Client: The target is a DUF302 domain-containing protein from Gemella, possibly just one domain of it: MEKYLINDEFVNVKSRIEEYLEKNNIHQFLNINQGEYAKNVDLELEDIQYVIFGNPKVGTLLMQDDLYLSFNLPLKLLLIKREDKTEVLYEKPTSWLKEDHSDRIKEILPKMDNLYLDIIKHLEA

The starting binder is a nanobody: EVQLVESGGGLVQPGGSLRLSCAASGVTSSTVMMGWFRQAPGKGREFVATHNRFRNLDRTNYADSVKGRFTISRDNAGNSVYLQMNSLRAEDTAVYYCLFDPEEAGDYFLGDTYWGQGTQVTVSS

Backbone model:
Amino acid sequence: MEKYLINDEFVNVKSRIEEYLEKNNIHQFLNINQGEYAKNVDLELEDIQYVIFGNPKVGTLLMQDDLYLSFNLPLKLLLIKREDKTEVLYEKPTSWLKEDHSDRIKEILPKMDNLYLDIIKHLEA
Amino acid sequence: EVQLVESGGGLVQPGGSLRLSCAASGVTSSTVMMGWFRQAPGKGREFVATHNRFRNLDRTNYADSVKGRFTISRDNAGNSVYLQMNSLRAEDTAVYYCLFDPEEAGDYFLGDTYWGQGTQVTVSS
Repeated sequence: MEKYLINDEFVNVKSRIEEYLEKNNIHQFLNINQGEYAKNVDLELEDIQYVIFGNPKVGTLLMQDDLYLSFNLPLKLLLIKREDKTEVLYEKPTSWLKEDHSDRIKEILPKMDNLYLDIIKHLEA
Repeated sequence: EVQLVESGGGLVQPGGSLRLSCAASGVTSSTVMMGWFRQAPGKGREFVATHNRFRNLDRTNYADSVKGRFTISRDNAGNSVYLQMNSLRAEDTAVYYCLFDPEEAGDYFLGDTYWGQGTQVTVSS
């Protein structure tokens, strides 16, 4: 699990990720706000947001080669509010690699690692 | 036609160092990603490291098994990638394959990936 502390407020980090994804033509499938769900049942929780994203064509090709990657896909970022800063977490896609995976999986997953790193560097700028 | 020329493999003692090089020629566009995979006898190819140049920023990524011991770097003037391998262990014994992914019109994830012929690294007492 990769974890980064971004020196920017939660709402700003969330917006910057959404803007990055839109600018790069990356589909956002779903946003899940755990803090809002906690409020709905009268409980307290820090702001926690899943941003679930990907490219359906790429994801489908990967899952055709290994159907069980459907547990790991789509890609996701977890945002956690930390006072005036934001933690951003993800799991490296190359951590999913198996020895017997196809060349297509082995070629694509490192690029997905690089996508996450590019998002982080964007947030740190 | 893209051609990859790998060099720097050899026999080295545990704890030793080795530097691999890979030069790409025949490239007509900017290189997005270069990197290294390795293949031990009887196993599939395993991710080692990538160097991604996206926009004006360089990104490096490492497998957990080599992080802190291996350093990937890239020639600013050309399409060459290097892998400095320190604190070598017996489990690092493998054929190391250079990977090259030029910038493609259309799709970063699904572009053509070129592989080198491999260079043997043997870590033995």

Where does it sit?

Consultant: On a mostly helical face. CDR3 meets the target's Lys111 and a hydrophobic patch around Val58, Leu61, Met112 and Leu115. CDR2 lies by target Asn24, Asn114, Asp118 and Lys121, and the framework reaches the loop from Lys92 to Glu99. Numbering is sequential along each chain, not by an antibody scheme. All structures and binding effects here are computed, so they are plausible estimates rather than measurements.

Client: Call the best design so far the template. What about the nanobody substitutions p.Arg55Leu and p.Tyr108Ser together?

Consultant: Arg55 hydrogen-bonds to target Asn24, while Tyr108 rests against target Lys111 and makes a backbone hydrogen bond to it. This mutant is expected to be a much weaker binder, with no reliable pose. Losing either the polar group or the ring could be responsible.

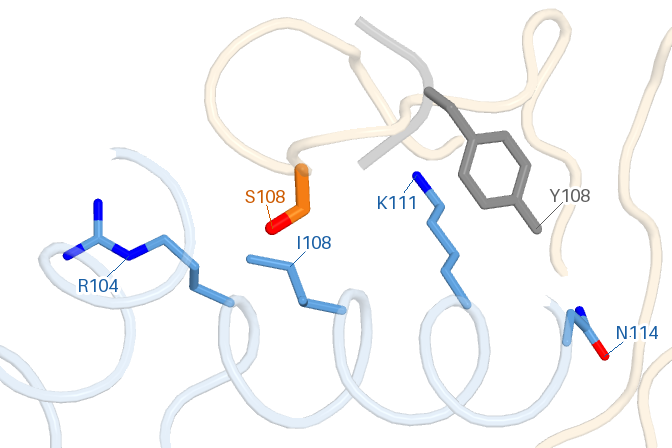
p.Tyr108Ser laid onto the template's pose, with the old side chain gray, the new one orange, and target residues including Lys111 and Asn114 blue. Each close-up shows one of several predicted models, with close polar atoms joined by dashes; the text follows the consensus of the predictions, so the two can differ.

Client: And p.Asn52Leu with p.Phe109Ile?

Consultant: Asn52 touches target Asn114. Phe109 lies against target Val58, Lys111, Met112 and Leu115, with a backbone hydrogen bond to Lys111. The pair is computed to be unfavorable, and its placement is uncertain. Isoleucine may fill the patch poorly, but the substitutions cannot be separated.

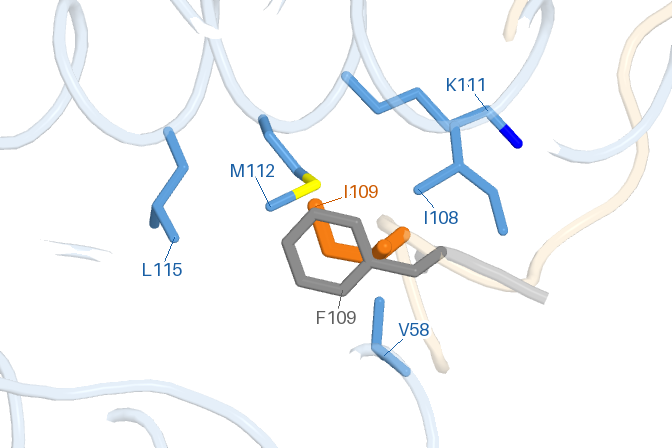
p.Phe109Ile with target Val58, Lys111, Met112 and Leu115.

Client: What does p.Tyr108Phe plus p.Thr113Ile do?

Consultant: Tyr108 sits on target Lys111, and Thr113 on target Glu107. The mutant is expected to be a weaker binder, and no trustworthy pose emerges. Both substitutions remove a hydroxyl beside charged residues, and either loss might matter.

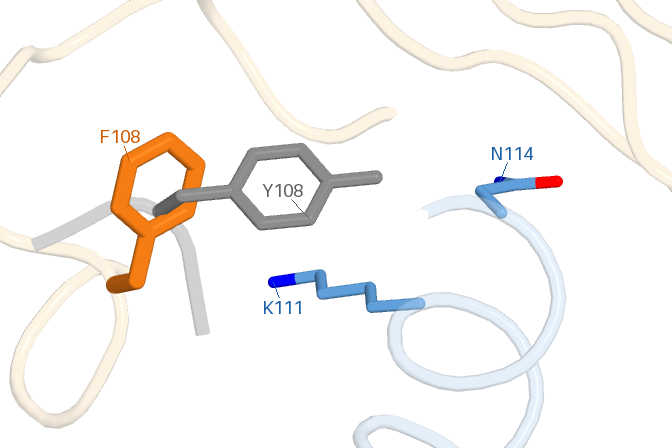
p.Tyr108Phe laid onto the template's pose, with target Lys111 and Asn114.

Client: Suppose we combine p.Thr50Ile and p.Tyr108Ile?

Consultant: Thr50 only grazes target Pro110 and Asn114, while Tyr108 leans on Lys111. This is computed to be unfavorable, with the docking unresolved. A branched side chain may replace the flat ring badly, though position 50 could contribute.

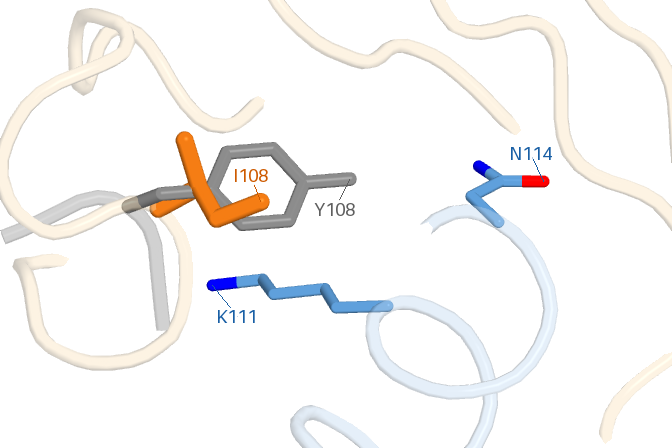
p.Tyr108Ile with target Lys111 and Asn114.

Client: How about p.Phe109Tyr alone?

Consultant: That adds a hydroxyl to the ring lying among target Val58, Met112 and Leu115. The result is expected to be a weaker binder. There is no dependable pose to inspect, but I infer that this greasy patch accommodates the extra polar group poorly.

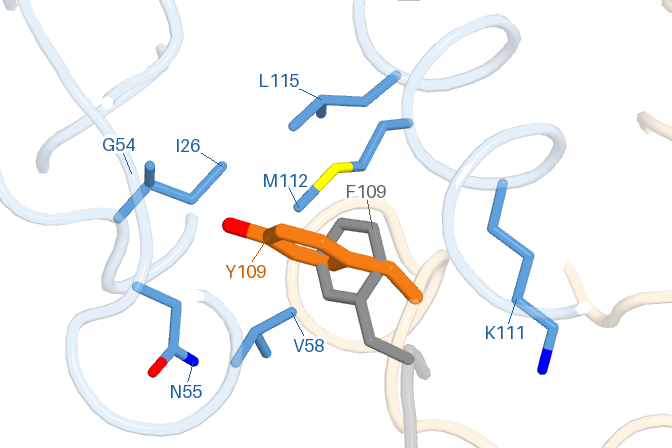
p.Phe109Tyr with target residues including Val58, Met112 and Leu115.

Client: And p.Arg55Tyr with p.Phe109Leu?

Consultant: Arg55 bonds to target Asn24, and Phe109 covers the hydrophobic patch. Together the substitutions are computed to be unfavorable, leaving the pose in doubt. Leucine may cover less of the patch, or tyrosine may fit badly by Asn24.

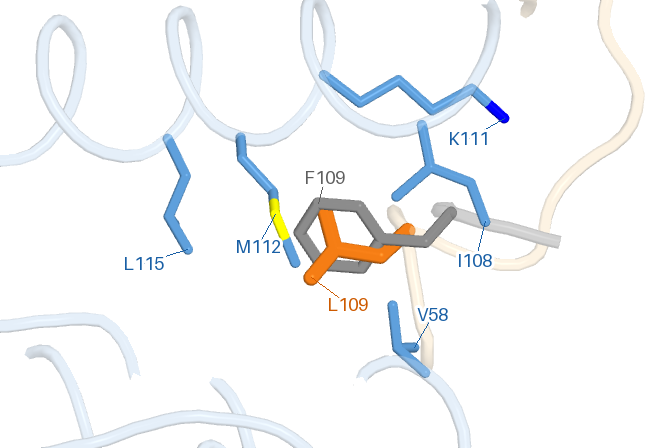
p.Phe109Leu with target Val58, Lys111, Met112 and Leu115.

Client: What happens with p.Arg55Asn?

Consultant: It shortens the side chain that bonds to target Asn24. This mutant is expected to be a stronger binder and becomes the template. Asn55 hydrogen-bonds to both Asn24 and Asp118, and the neighboring binder residue Phe54 gains contact with target Leu115. A compact amide, able to donate and accept hydrogen bonds, probably lets CDR2 settle closer.

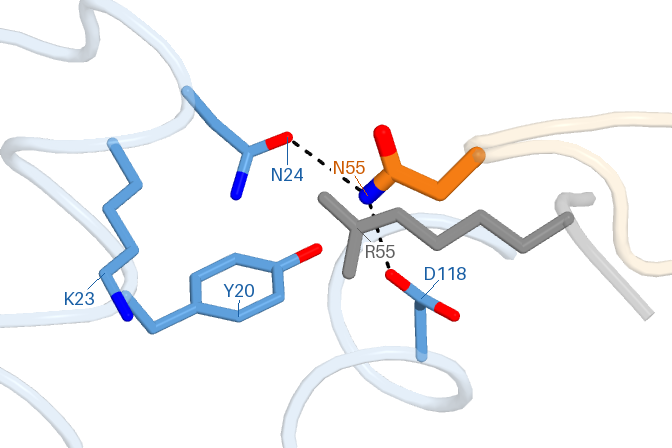
p.Arg55Asn with target Tyr20, Lys23, Asn24 and Asp118.

Client: On that template, what about p.Phe109Asp?

Consultant: Phe109 still contacts target Val58, Lys111, Met112 and Leu115. The substitution is computed to be strongly unfavorable, with no credible pose. Despite the nearby lysine, burying a small carboxylate among hydrophobic residues is likely costly.

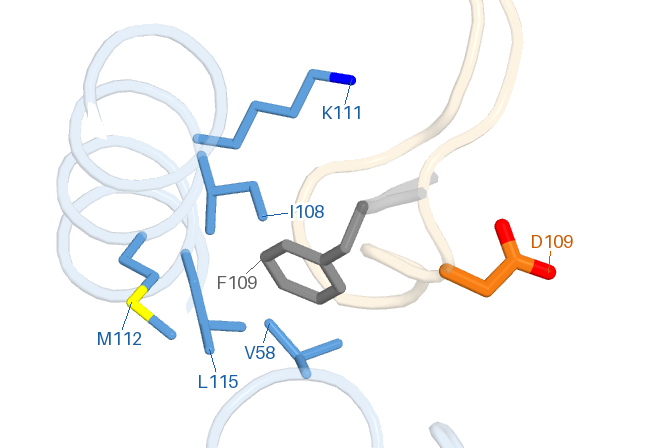
p.Phe109Asp with target Val58, Lys111, Met112 and Leu115.

Client: And p.Arg59Asn?

Consultant: In the template, Arg59 forms a salt bridge with target Asp118 and touches Asn114 and Lys121. The substitution is computed to be favorable, so it is carried forward. Asn59 hydrogen-bonds to Asn114 and Lys121 and rests against Leu117 and Lys121, while the backbone of binder Asp58 gains a bond to Lys121. These bonds, and perhaps having less positive charge beside that lysine, seem to outweigh the lost salt bridge.

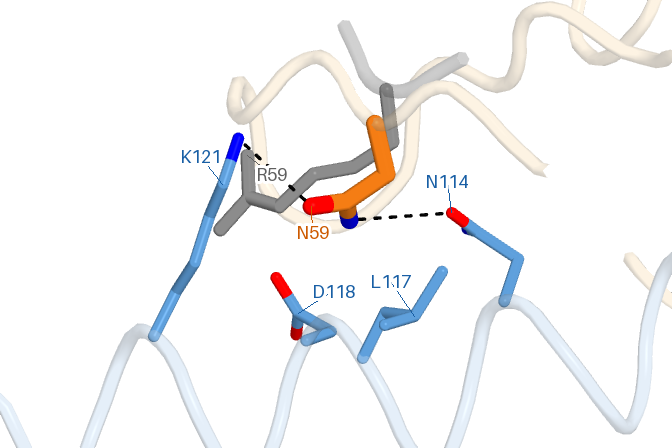
p.Arg59Asn with target Asn114, Leu117, Asp118 and Lys121.

Client: How does p.Leu57Lys fare?

Consultant: Leu57 only brushes target Asp118 and Lys121. The mutant is expected to be a stronger binder and takes over as template. The binder's new Lys57 forms a salt bridge with Asp118 and lies along Lys121. It plausibly supplies the charge partner that Asp118 lost with Arg59.

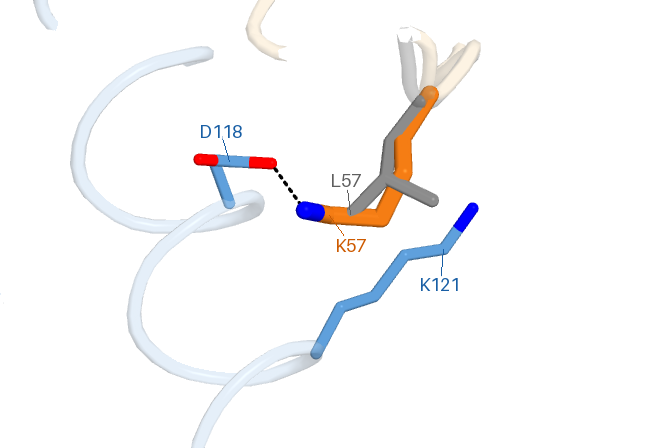
p.Leu57Lys with target Asp118 and Lys121.

Client: What about p.Phe109Tyr together with p.Leu110Ile?

Consultant: Phe109 occupies the hydrophobic patch, and Leu110 adjoins it on the target's Lys57, Val58 and Leu61. This is expected to be a far weaker binder. Neither new residue holds a steady contact, and the pose shifts. Binder Phe54 trades target Leu115 for Lys121 and His122, and Asn55 loses target Asn24, although Thr50 gains a bond to target Asn114. Dislodging CDR3 apparently disturbs CDR2 too. Tyrosine is already suspect, so isoleucine's share is unknown.

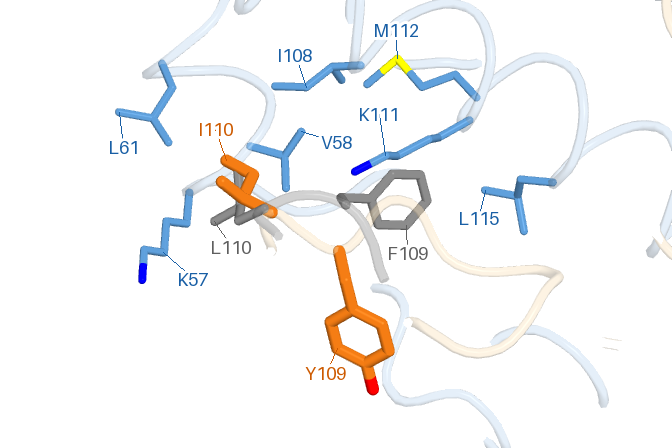
p.Phe109Tyr and p.Leu110Ile with target residues including Val58, Leu61, Met112 and Leu115.

Client: And p.Met33Phe, in CDR1?

Consultant: Met33 lies against target Lys111. The substitution is computed to be highly unfavorable. Phe33 touches Pro110 as well as Lys111, and binder Thr50 gains a bond to target Asn114. However, binder Asn59 and Tyr108 lose their bonds to Asn114, and binder Lys57 loses its salt bridge. The rigid ring may wedge its neighbors out of position where flexible methionine fits.

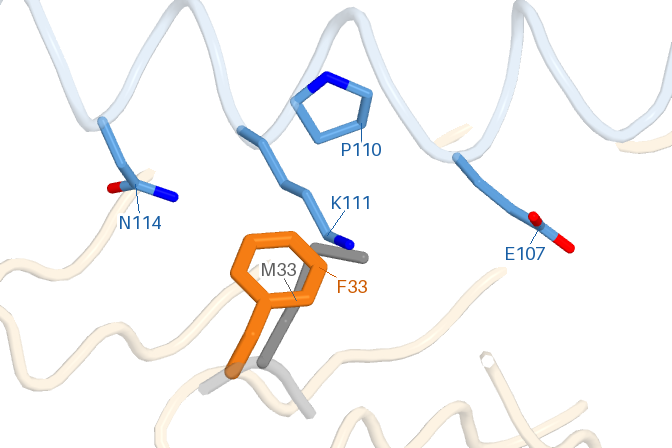
p.Met33Phe with target Glu107, Pro110, Lys111 and Asn114.

Client: What do p.Ser30Arg and p.Phe54Leu give?

Consultant: Ser30 has no lasting target contact, while Phe54 touches target Leu115 and Asp118. The mutant is expected to be a stronger binder, and both substitutions enter the template. Leu54 keeps the same partners and Arg30 finds none, so the contacts do not explain the gain, and neither substitution can be credited alone.

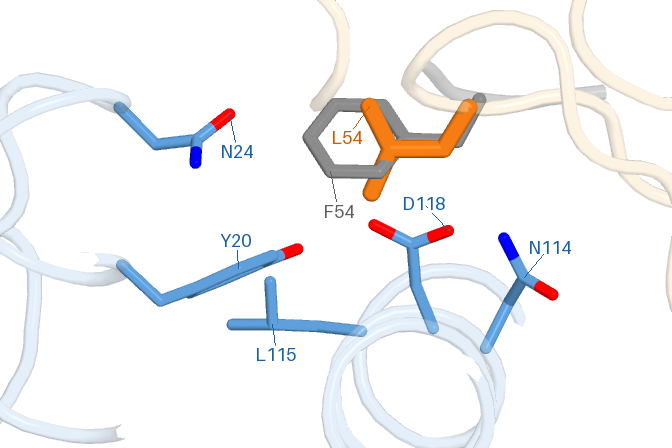
p.Phe54Leu with target residues including Asn24, Leu115 and Asp118.

Client: How about p.Tyr108Val with p.Phe109Tyr?

Consultant: Tyr108 now rests on target Lys111 and hydrogen-bonds to both it and Asn114, while Phe109 covers the patch. The pair is computed to be very unfavorable. Val108 keeps only a backbone bond to Lys111. Tyr109 touches and bonds to Lys111 but leaves Val58, Met112 and Leu115. Binder Thr50 also loses target Pro110, and Asn59 its bond to Asn114. Losing both hydrophobic packing and polar links probably accounts for the drop.

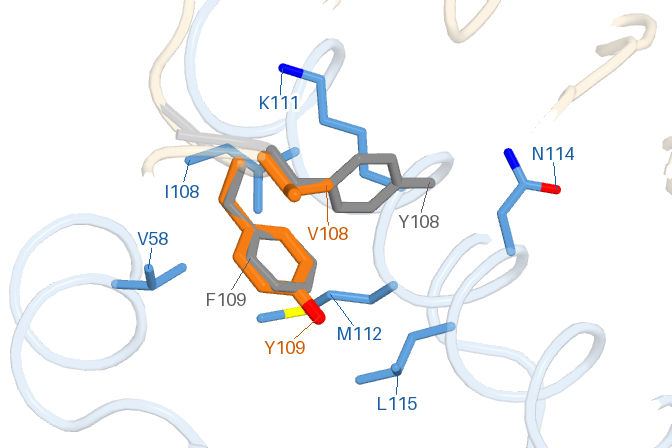
p.Tyr108Val and p.Phe109Tyr with target residues including Val58, Lys111, Asn114 and Leu115.

Client: And p.Arg53Thr with p.Asp58Glu?

Consultant: Arg53 scarcely reaches target Asn114, and Asp58 bonds to target Lys121 through its backbone. The pair is computed to be about neutral, so the template stays. Thr53 has no steady partner, and Glu58 preserves the backbone bond. Binder Gly44 loses its bond to target Glu99, and Thr50 its contact with Pro110, apparently at little cost.

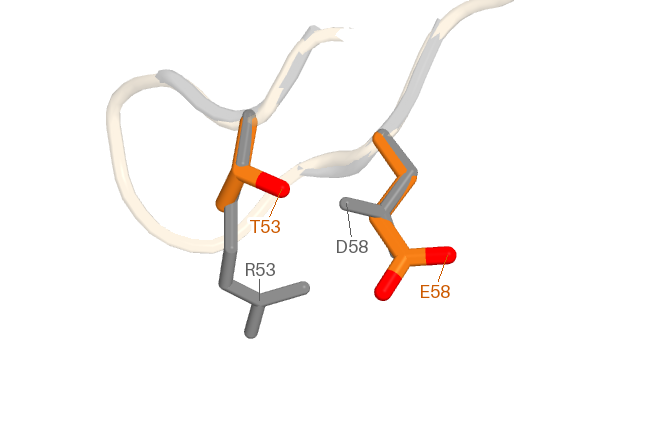
p.Arg53Thr and p.Asp58Glu, with no target residue near enough to draw.

Client: What about p.Arg53Asp?

Consultant: It reverses the charge of a residue that just skims target Asn114. This mutant is expected to be a weaker binder. Asp53 makes no stable contact, so contacts offer little explanation. Since threonine seems tolerated, added negative charge near a helix carrying Asp113 and Asp118 may be the trouble.

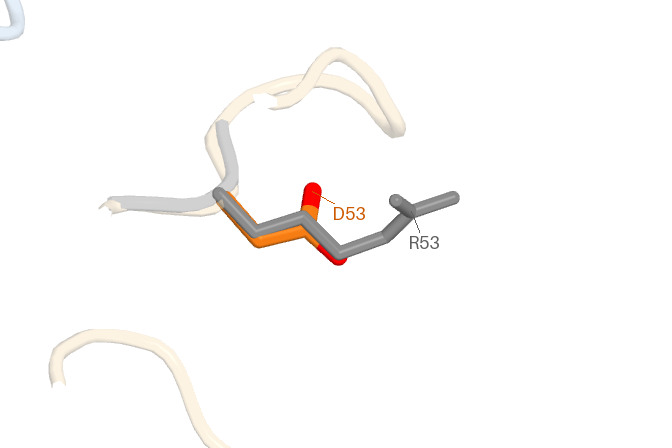
p.Arg53Asp, with no target residue close enough to show.

Client: And p.Asp58Glu by itself?

Consultant: Asp58 has its backbone bond to target Lys121. The mutant is expected to be about as strong a binder as the template, which remains. Glu58 keeps that bond, though binder Thr50 slips off target Pro110. A backbone interaction should care little about side-chain length.

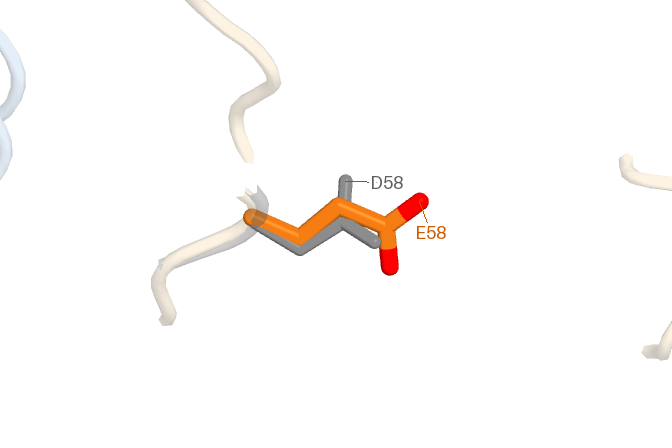
p.Asp58Glu, with no target residue within drawing range.

Client: What if p.Asp58Glu comes with p.Pro102Leu?

Consultant: Asp58 bonds to target Lys121, while Pro102 in CDR3 has no regular partner. This is computed to be essentially neutral and is not adopted. The backbone bond persists, Leu102 stays clear of the target, and binder Met33 gains contact with target Pro110. Both side chains appear peripheral.

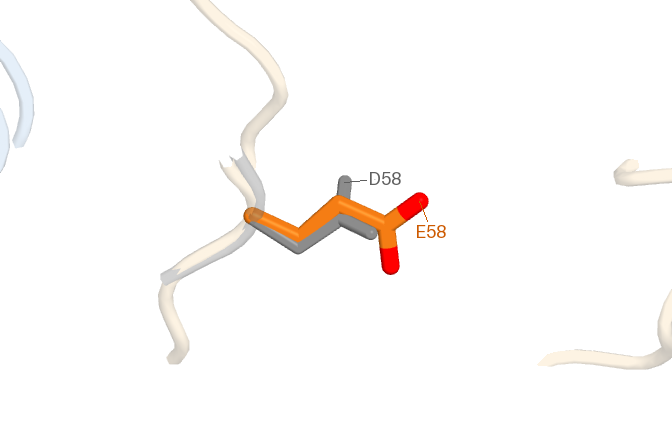
p.Asp58Glu, shown without target residues because none is close enough.

Client: Which design comes out best overall?

Consultant: The one carrying p.Ser30Arg, p.Phe54Leu, p.Arg55Asn, p.Leu57Lys and p.Arg59Asn. It is expected to be a much stronger binder than the starting nanobody, and its interface is predicted with confidence: EVQLVESGGGLVQPGGSLRLSCAASGVTSRTVMMGWFRQAPGKGREFVATHNRLNNKDNTNYADSVKGRFTISRDNAGNSVYLQMNSLRAEDTAVYYCLFDPEEAGDYFLGDTYWGQGTQVTVSS

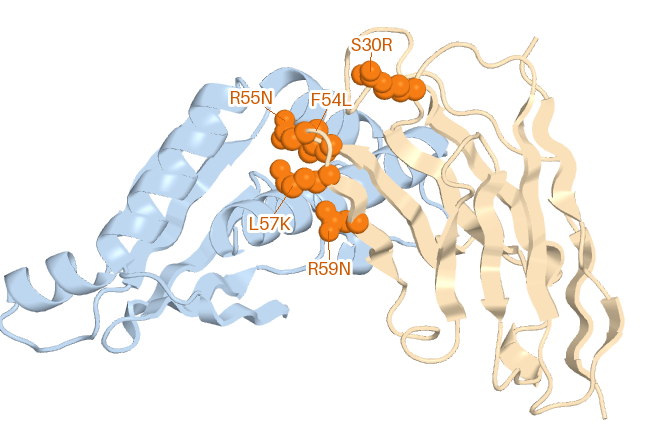
The whole final complex, with the target pale blue, the binder pale orange, and side chains that differ from the start as orange spheres.

Client: So what does this target want from a binder?

Consultant: The predictions favor a hydrophobic CDR3 anchor beside a polar CDR2 network. Binder Phe109 and Leu110 cover target Val58, Leu61, Met112 and Leu115. Binder Met33, Asp101 and Tyr108 surround target Lys111, with Asp101 supplying a salt bridge. Every mutant that replaces Tyr108 fares worse, although always with a second substitution.

In CDR2, they favor short amides: Asn55 for target Tyr20, Asn24 and Asp118, and Asn59 for target Asn114 and Lys121. A lysine at binder position 57 pairs with Asp118, and a hydrophobic residue at 54 meets Leu115. Framework contacts, such as Phe47 on target Pro110 and Asp64 with target Lys92, complete the modelled interface but are untested.

The predictions argue against a hydroxyl or negative charge at binder position 109, a bulky ring at 33, and aspartate at 53, while leaving some latitude at 58 and 102.